The starting design is a 63-residue minibinder with two helices joined by a loop, and its target is an acetyltransferase.

Target sequence: MTERRAILSGSTFEEQIGYARAVVDGDWVHVSGTTGFDYTTMTISEDVVEQAEQALRNIEAALAEAKCTFADVVRVRYLLPDRADFEPCWPVLRRCFGEVRPAATMLMCGLADPRMKIEIEVYARRPTV

Starting design: SEEFLRELRFLTGRYENLARLAAKKIRGESSDGLPFSAEDAEFYGRQFAALRREFEELFAQLQ

In silico complex, binder last:
């Protein structure tokens, strides 16, 4: 029996656009592309490393609701408008993913708001037993 | 060093984030509406233990 459920963060955009923070479907957790917004204050730092740190905390919260951790992440995607912003984030990315070593893609692309400097998307697999 | 202080700040934020999530679940305020379970206790206990080890490793770099 396959169960599917949504994880919501309370963001008004989730309801207005019709998306979830994450979707649990069977063994998989699909976490939506996540930026460095602090949803409790509705603010975003101007510093790309601080945005990455906040995005990772937002992702960790979503994963925890499915009883997953960064160690369960199988694939990560990084989306940045400016390639120069990626390397400054490497230390915090290595802190979270350096041991688990998920498959990774990095893309240069525009994001939904000009203040956003990095967006992170992860896919995690829940333990089957 | 500045790298050490940045890592310390990140770990502290993760600790606070996990504590807030656990508290929310204990109070019955989680989005899934499910009560706090033995599985939740085991999950959060492991996460806090792992974070404790990360703090220890970070400060060991100063010795």
């Amino acid at each position: 029996m396959t169960e599917r459920r949504a994880i919501l963060s309370g963001s008004t955009f989730e309801e207005q656009i019709g998306y979830a923070r994450a979707v649990v479907d069977g063994d998989w957790v699909h976490v939506s592309g996540t930026t460095g917004f602090d949803y409790t204050t509705m603010t975003i730092s101007e510093d790309v490393v601080e945005q990455a740190e906040q995005a990772l905390r937002n992702i960790e919260a979503a994963l925890a609701e499915a009883k997953c951790t960064f160690a369960d992440v199988v694939r990560v995607r990084y989306l940045l408008p400016d390639r120069a912003d990626f390397e400054p984030c490497w230390p915090v990315l290595r802190r979270c993913f350096g041991e688990v070593r998920p498959a990774a893609t990095m893309l240069m692309c525009g994001l939904a708001d000009p203040r956003m400097k990095i967006e992170i998307e992860v896919y995690a697999r829940r333990p089957t037993v | 060093s500045e790298e050490f202080l940045r890592e310390l700040r990140f770990l502290t934020g993760r600790y606070e984030n996990l504590a807030r999530l656990a508290a929310k679940k204990i109070r019955g305020e989680s989005s899934d509406g499910l009560p706090f379970s033995a599985e939740d206790a085991e999950f959060y206990g492991r996460q806090f233990a792992a974070l404790r080890r990360e703090f220890e490793e970070l400060f060991a770099q100063l010795q």

All structures and outcomes here are computed predictions, not measurements.

The binder lies mainly against a helical face of the target. Along its first helix, Phe10 nestles among the target's Glu53, Leu56, Val92, Arg95 and Cys96, while Leu18 and Leu21 rest on the target's Glu60 and Ala61. Binder residues Arg6, Glu7, Arg9 and Arg14 form salt bridges with the target's Asp47, Arg95, Glu53 and Glu60, respectively. From the second helix, Phe43 and Asp40 meet the target's loop around Lys67.

What does Glu54→Gln do in the binder's second helix? It is predicted to be harmless, with no real gain either. Glutamate forms a salt bridge with the target's Arg95, whereas uncharged glutamine finds no lasting partner. The bridge seems dispensable, perhaps because binder Glu7 also pairs with that arginine. The starting design remains the best design so far.

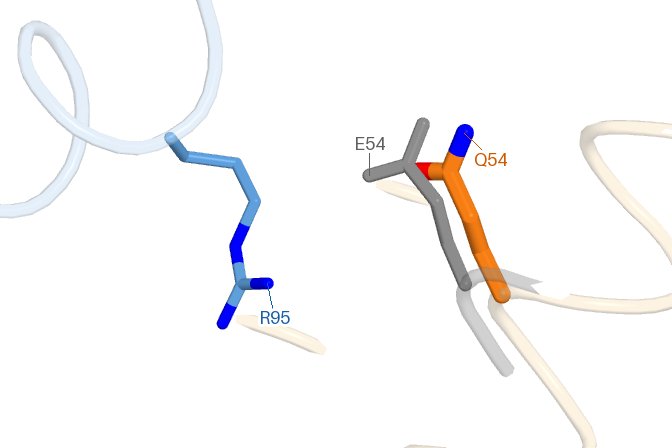
Glu54→Gln beside the target's Arg95, with the old side chain in gray, the new one in orange and target residues in blue. These views use one predicted model apiece and draw its polar contacts as dashes; some don't hold up in repeat predictions, and the text doesn't count them.

How does the charge reversal Glu39→Lys fare, early in the same helix? The prediction is neutral, and the mutation is not kept. Glu39 leans on the target's Lys67, which the new lysine only grazes. Like charges repel, but a flexible surface side chain can turn away, which may explain the tolerance.

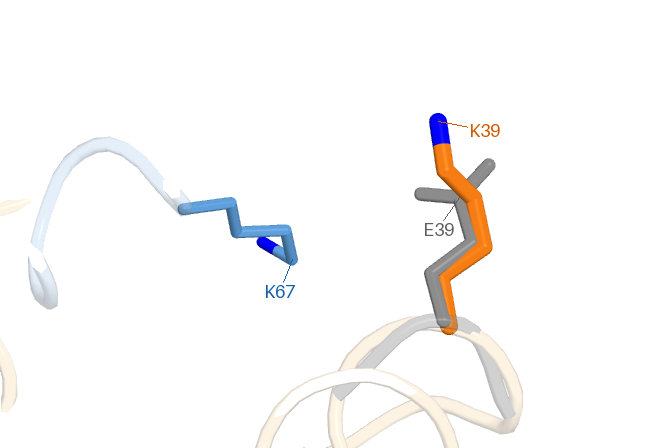
Glu39→Lys with the target's Lys67.

What happens with Phe43→Met, one turn farther along? This mutation is predicted to be harmful and is discarded. The phenylalanine ring covers the target's Ala64, Lys67, Cys68 and Thr69, but the mutant cannot be placed reliably on the target, so its contacts are unknown. Methionine is also hydrophobic, which suggests that the broad, rigid shape of the ring matters.

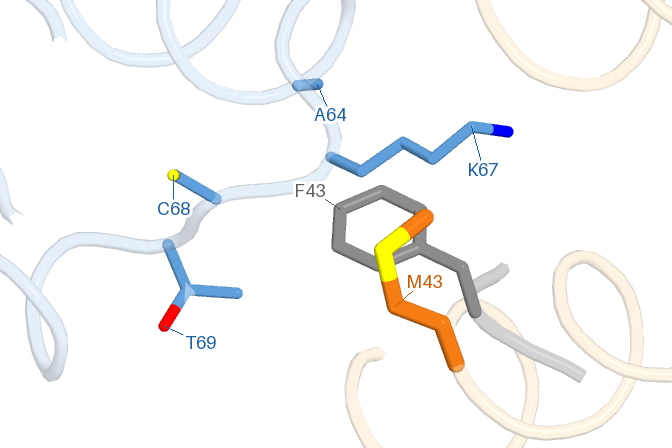
Phe43→Met with the target's Ala64, Lys67, Cys68 and Thr69.

And what about Phe43→Pro? It too is predicted to be harmful, so phenylalanine stays. Again no dependable binding arrangement emerges. Proline can disrupt a helix, but helix-friendly methionine also does worse, so the simplest shared explanation is the loss of the aromatic ring against the target's loop.

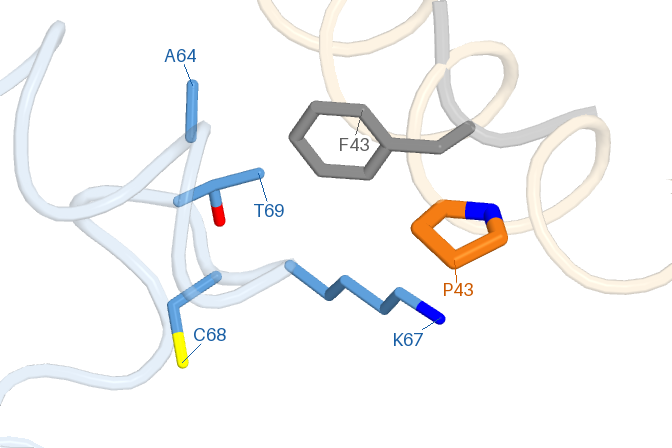
Phe43→Pro with the target's Ala64, Lys67, Cys68 and Thr69.

Does Asp32→Glu, in the binder's loop, make a difference? Its predicted effect is negligible, and it is left out. Aspartate hardly reaches Arg5 on a target strand, while the longer glutamate lies against it and forms a salt bridge. Meanwhile, binder Ser31 loses its hydrogen bond to the target's Glu65, so one polar contact may simply be traded for another.

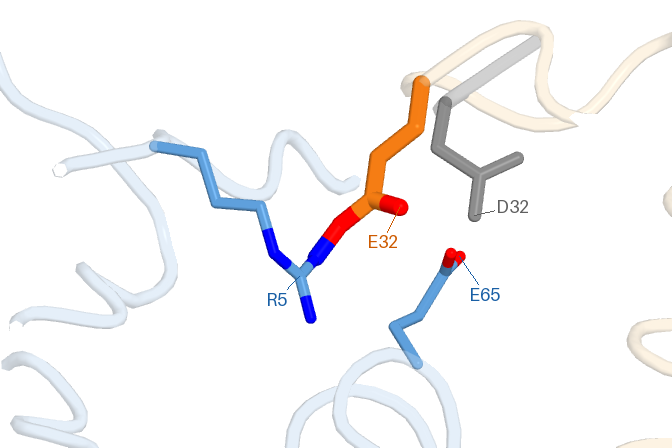
Asp32→Glu with the target's Arg5 and Glu65.

What follows from Arg9→Lys in the first helix? The swap is predicted to be harmless but brings no advantage, so arginine remains. Lysine keeps the positive charge, yet it neither retains the salt bridge to the target's Glu53 nor settles on another partner. That pairing appears to contribute little on its own.

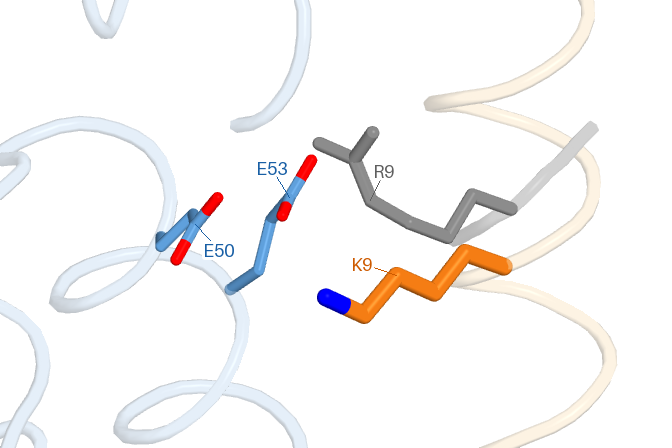
Arg9→Lys with the target's Glu50 and Glu53.

How does the design respond to Leu21→Arg, later in that helix? A harmful effect is predicted, and the mutation is dropped. Leucine sits on the target's Ala61, whereas the arginine mutant has no convincing fit to the target. Alanine offers a small nonpolar surface, which probably suits leucine better than a long, charged side chain, even with the target's Glu65 nearby.

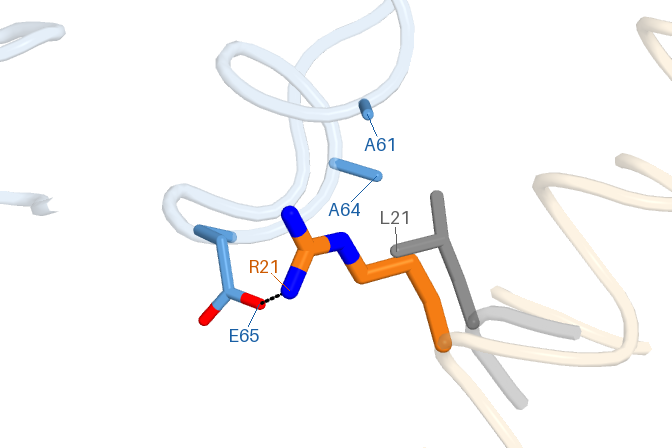
Leu21→Arg with the target's Ala61, Ala64 and Glu65.

What does Leu58→Glu bring near the end of the second helix? The mutant is predicted to be on a par with the starting design, which stays in place. Leucine only brushes the target's Arg95, while glutamate presses against it and forms a salt bridge. As at position 54, an extra acid for this arginine seems to count for little.

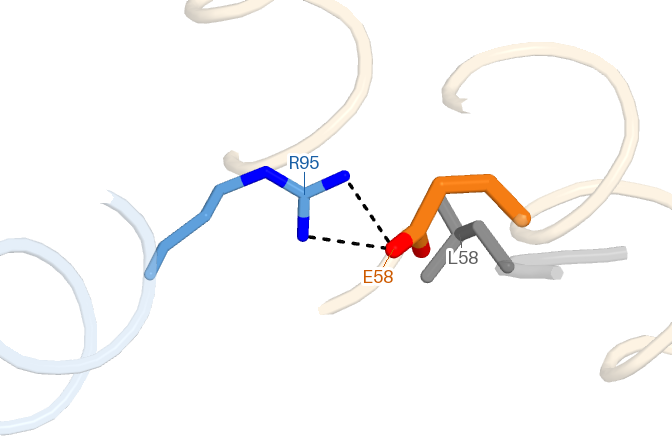
Leu58→Glu with the target's Arg95.

What is the effect of Phe10→Lys in the first helix? It is predicted to be harmful and is not adopted. Phenylalanine fills a patch formed by the target's Leu56, Val92 and Cys96, flanked by Glu53 and Arg95. With lysine, the binder's position becomes uncertain. The likely cause is that a slender, charged side chain replaces a ring suited to this largely nonpolar patch.

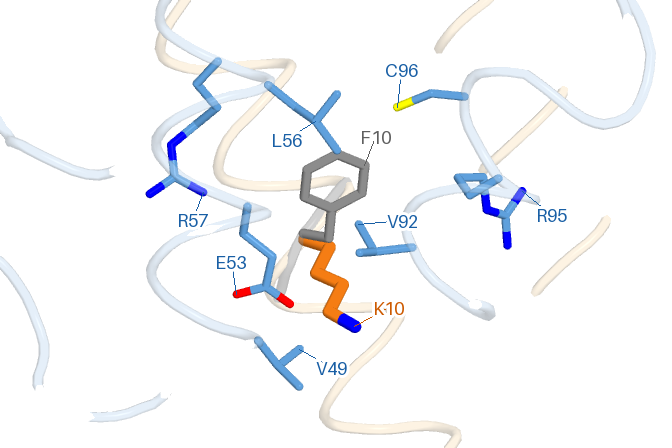
Phe10→Lys laid onto the earlier design's pose, with target residues including Glu53, Leu56, Val92, Arg95 and Cys96.

Where does Ala22→Leu, late in the first helix, leave the design? It is predicted to be harmless, without any benefit, and alanine is retained. Neither side chain keeps hold of the target. Elsewhere, binder Leu11 slips off the target's Arg95 and binder Arg14 settles against Glu60, but these shifts recur in several unrelated neutral mutants and probably mean little.

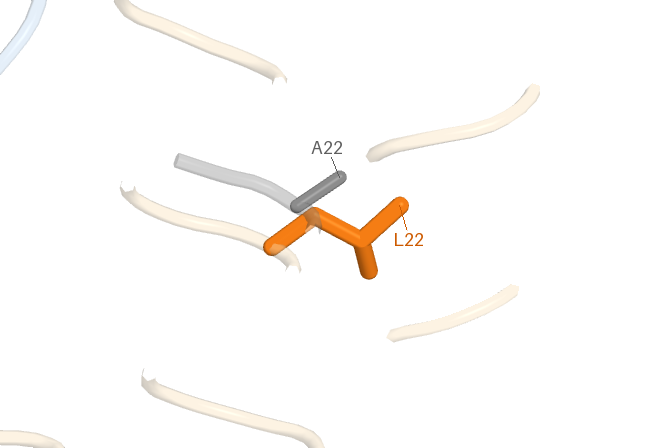
Ala22→Leu, with no target residue close enough to be drawn.

How does Ser37→Asp turn out in the binder's loop? Little change is predicted, so the starting design is still the best design so far. Serine has no stable target contact, and aspartate just skims the target's Lys67, while binder Glu39 gains a salt bridge to that lysine. Binder Asp40 already pairs with Lys67 at the outset, so more negative charge may be redundant.

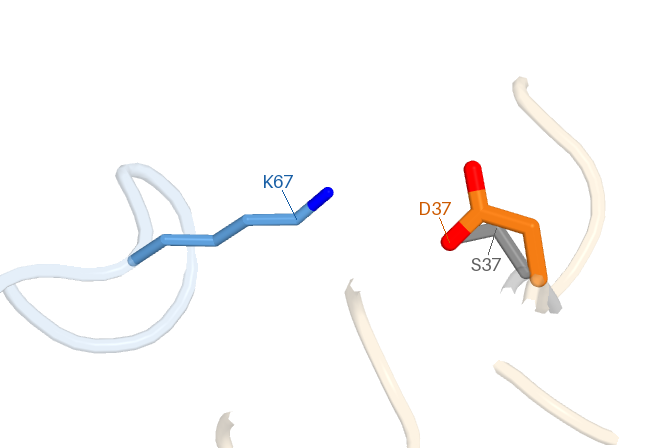
Ser37→Asp with the target's Lys67.

What comes of Leu18→Tyr in the first helix? It is predicted to be strongly helpful, and this mutant becomes the best design so far. Leucine merely rests on the target's Glu60. Tyrosine keeps that contact, adds a hydrogen bond to Glu60 and extends over the target's Ala64. A broad ring with a polar tip plausibly suits a place where a carboxylate borders a nonpolar surface. Binder Phe10 also gains contact with the target's Arg57, and binder Arg14 with the side of Glu60, though both occur in a neutral mutant too.

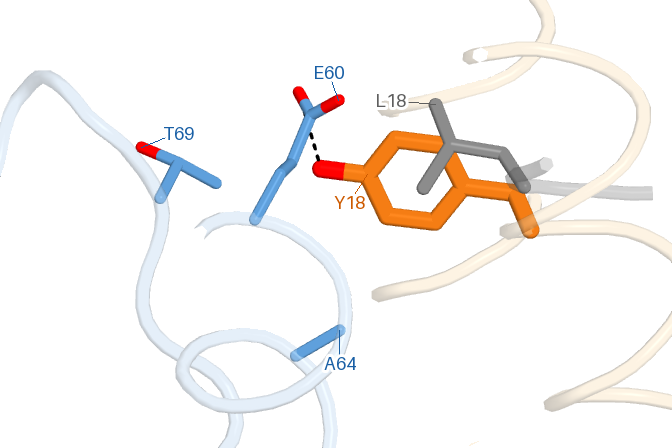
Leu18→Tyr with the target's Glu60, Ala64 and Thr69.

With Tyr18 in place, what does Ala22→Leu do? The predicted result is essentially unchanged, and the mutation is set aside. Position 22 still makes no lasting contact with the target. Binder Arg9 picks up a salt bridge to the target's Glu50, without a noticeable payoff.

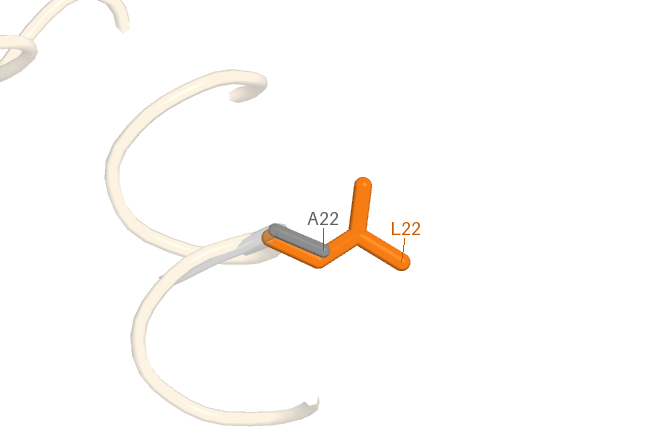
Ala22→Leu in the Tyr18 design, with no target residue near enough to show.

What about Asn17→Asp, next door to the tyrosine? This mutation is predicted to be helpful and is carried forward alongside Tyr18. Asparagine hydrogen-bonds to the backbone of the target's Arg57, whereas aspartate forms a salt bridge with its side chain. The two residues are nearly the same size, so the gain probably comes from matching the arginine's charge. It comes even though binder Arg14 stops lying against the target's Glu60, while keeping their salt bridge.

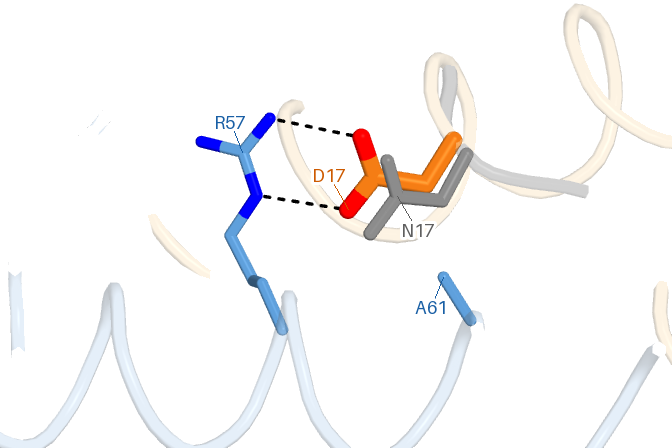
Asn17→Asp with the target's Arg57 and Ala61.

Does Leu5→Val, near the binder's N-terminus, alter the outcome? It is predicted to be harmless and no more, so the best design so far keeps its leucine. Neither residue engages the target steadily, and trimming the side chain leaves the interface as it is.

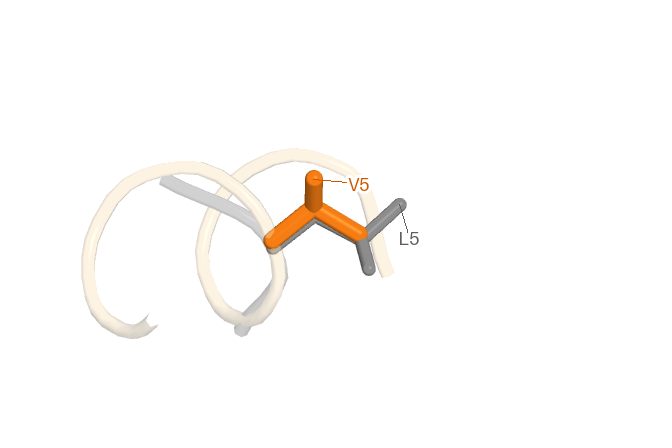
Leu5→Val, with no target residue within drawing range.

And how does Ala22→Leu fare with both Asp17 and Tyr18 present? Once more the prediction is neutral, and the mutation is not taken up. Leucine, like alanine, stays clear of the target, so its extra nonpolar surface apparently adds nothing to the interface.

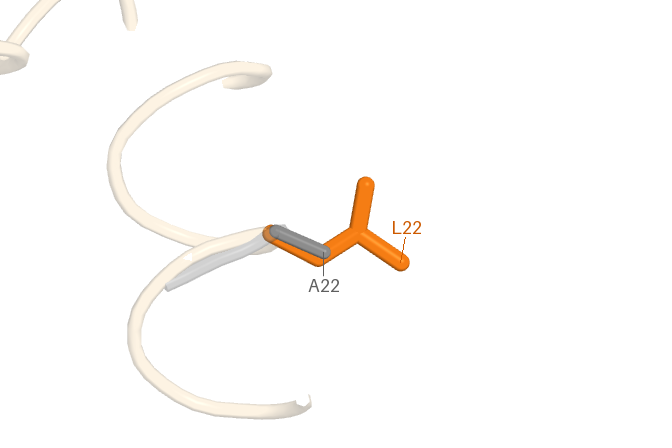
Ala22→Leu in the Asp17 and Tyr18 design, with no target residue close enough to appear.

The best design overall carries Asn17→Asp/Leu18→Tyr. It is predicted to be far better than the starting design, and its interface is modelled with confidence.

Final design: SEEFLRELRFLTGRYEDYARLAAKKIRGESSDGLPFSAEDAEFYGRQFAALRREFEELFAQLQ

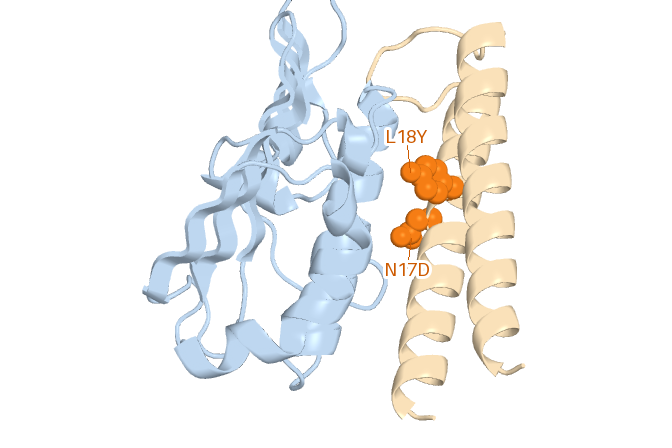
The whole final complex, with the target in pale blue, the binder in pale orange and the side chains of Asp17 and Tyr18 as orange spheres.

For this target, the predictions favor a binder with three nonpolar anchors: Phe10 in the patch around the target's Leu56, Val92 and Cys96, Leu21 on its Ala61, and Phe43 across its Ala64 and the loop from Lys67 to Thr69. Between them, the predictions favor tyrosine at binder position 18, to cover the target's Ala64 and hydrogen-bond to Glu60, and aspartate at position 17, to pair with the target's Arg57.

The changes to avoid are a long, positively charged side chain at binder position 10 or 21, and loss of the ring at 43, even to hydrophobic methionine. Adding or removing individual salt bridges around the target's Arg5, Glu53, Lys67 and Arg95 makes little predicted difference, as does changing nonpolar bulk at binder positions 5 and 22. The predicted gains come from keeping the anchors and matching shape and charge along the target's helix from Arg57 to Ala64.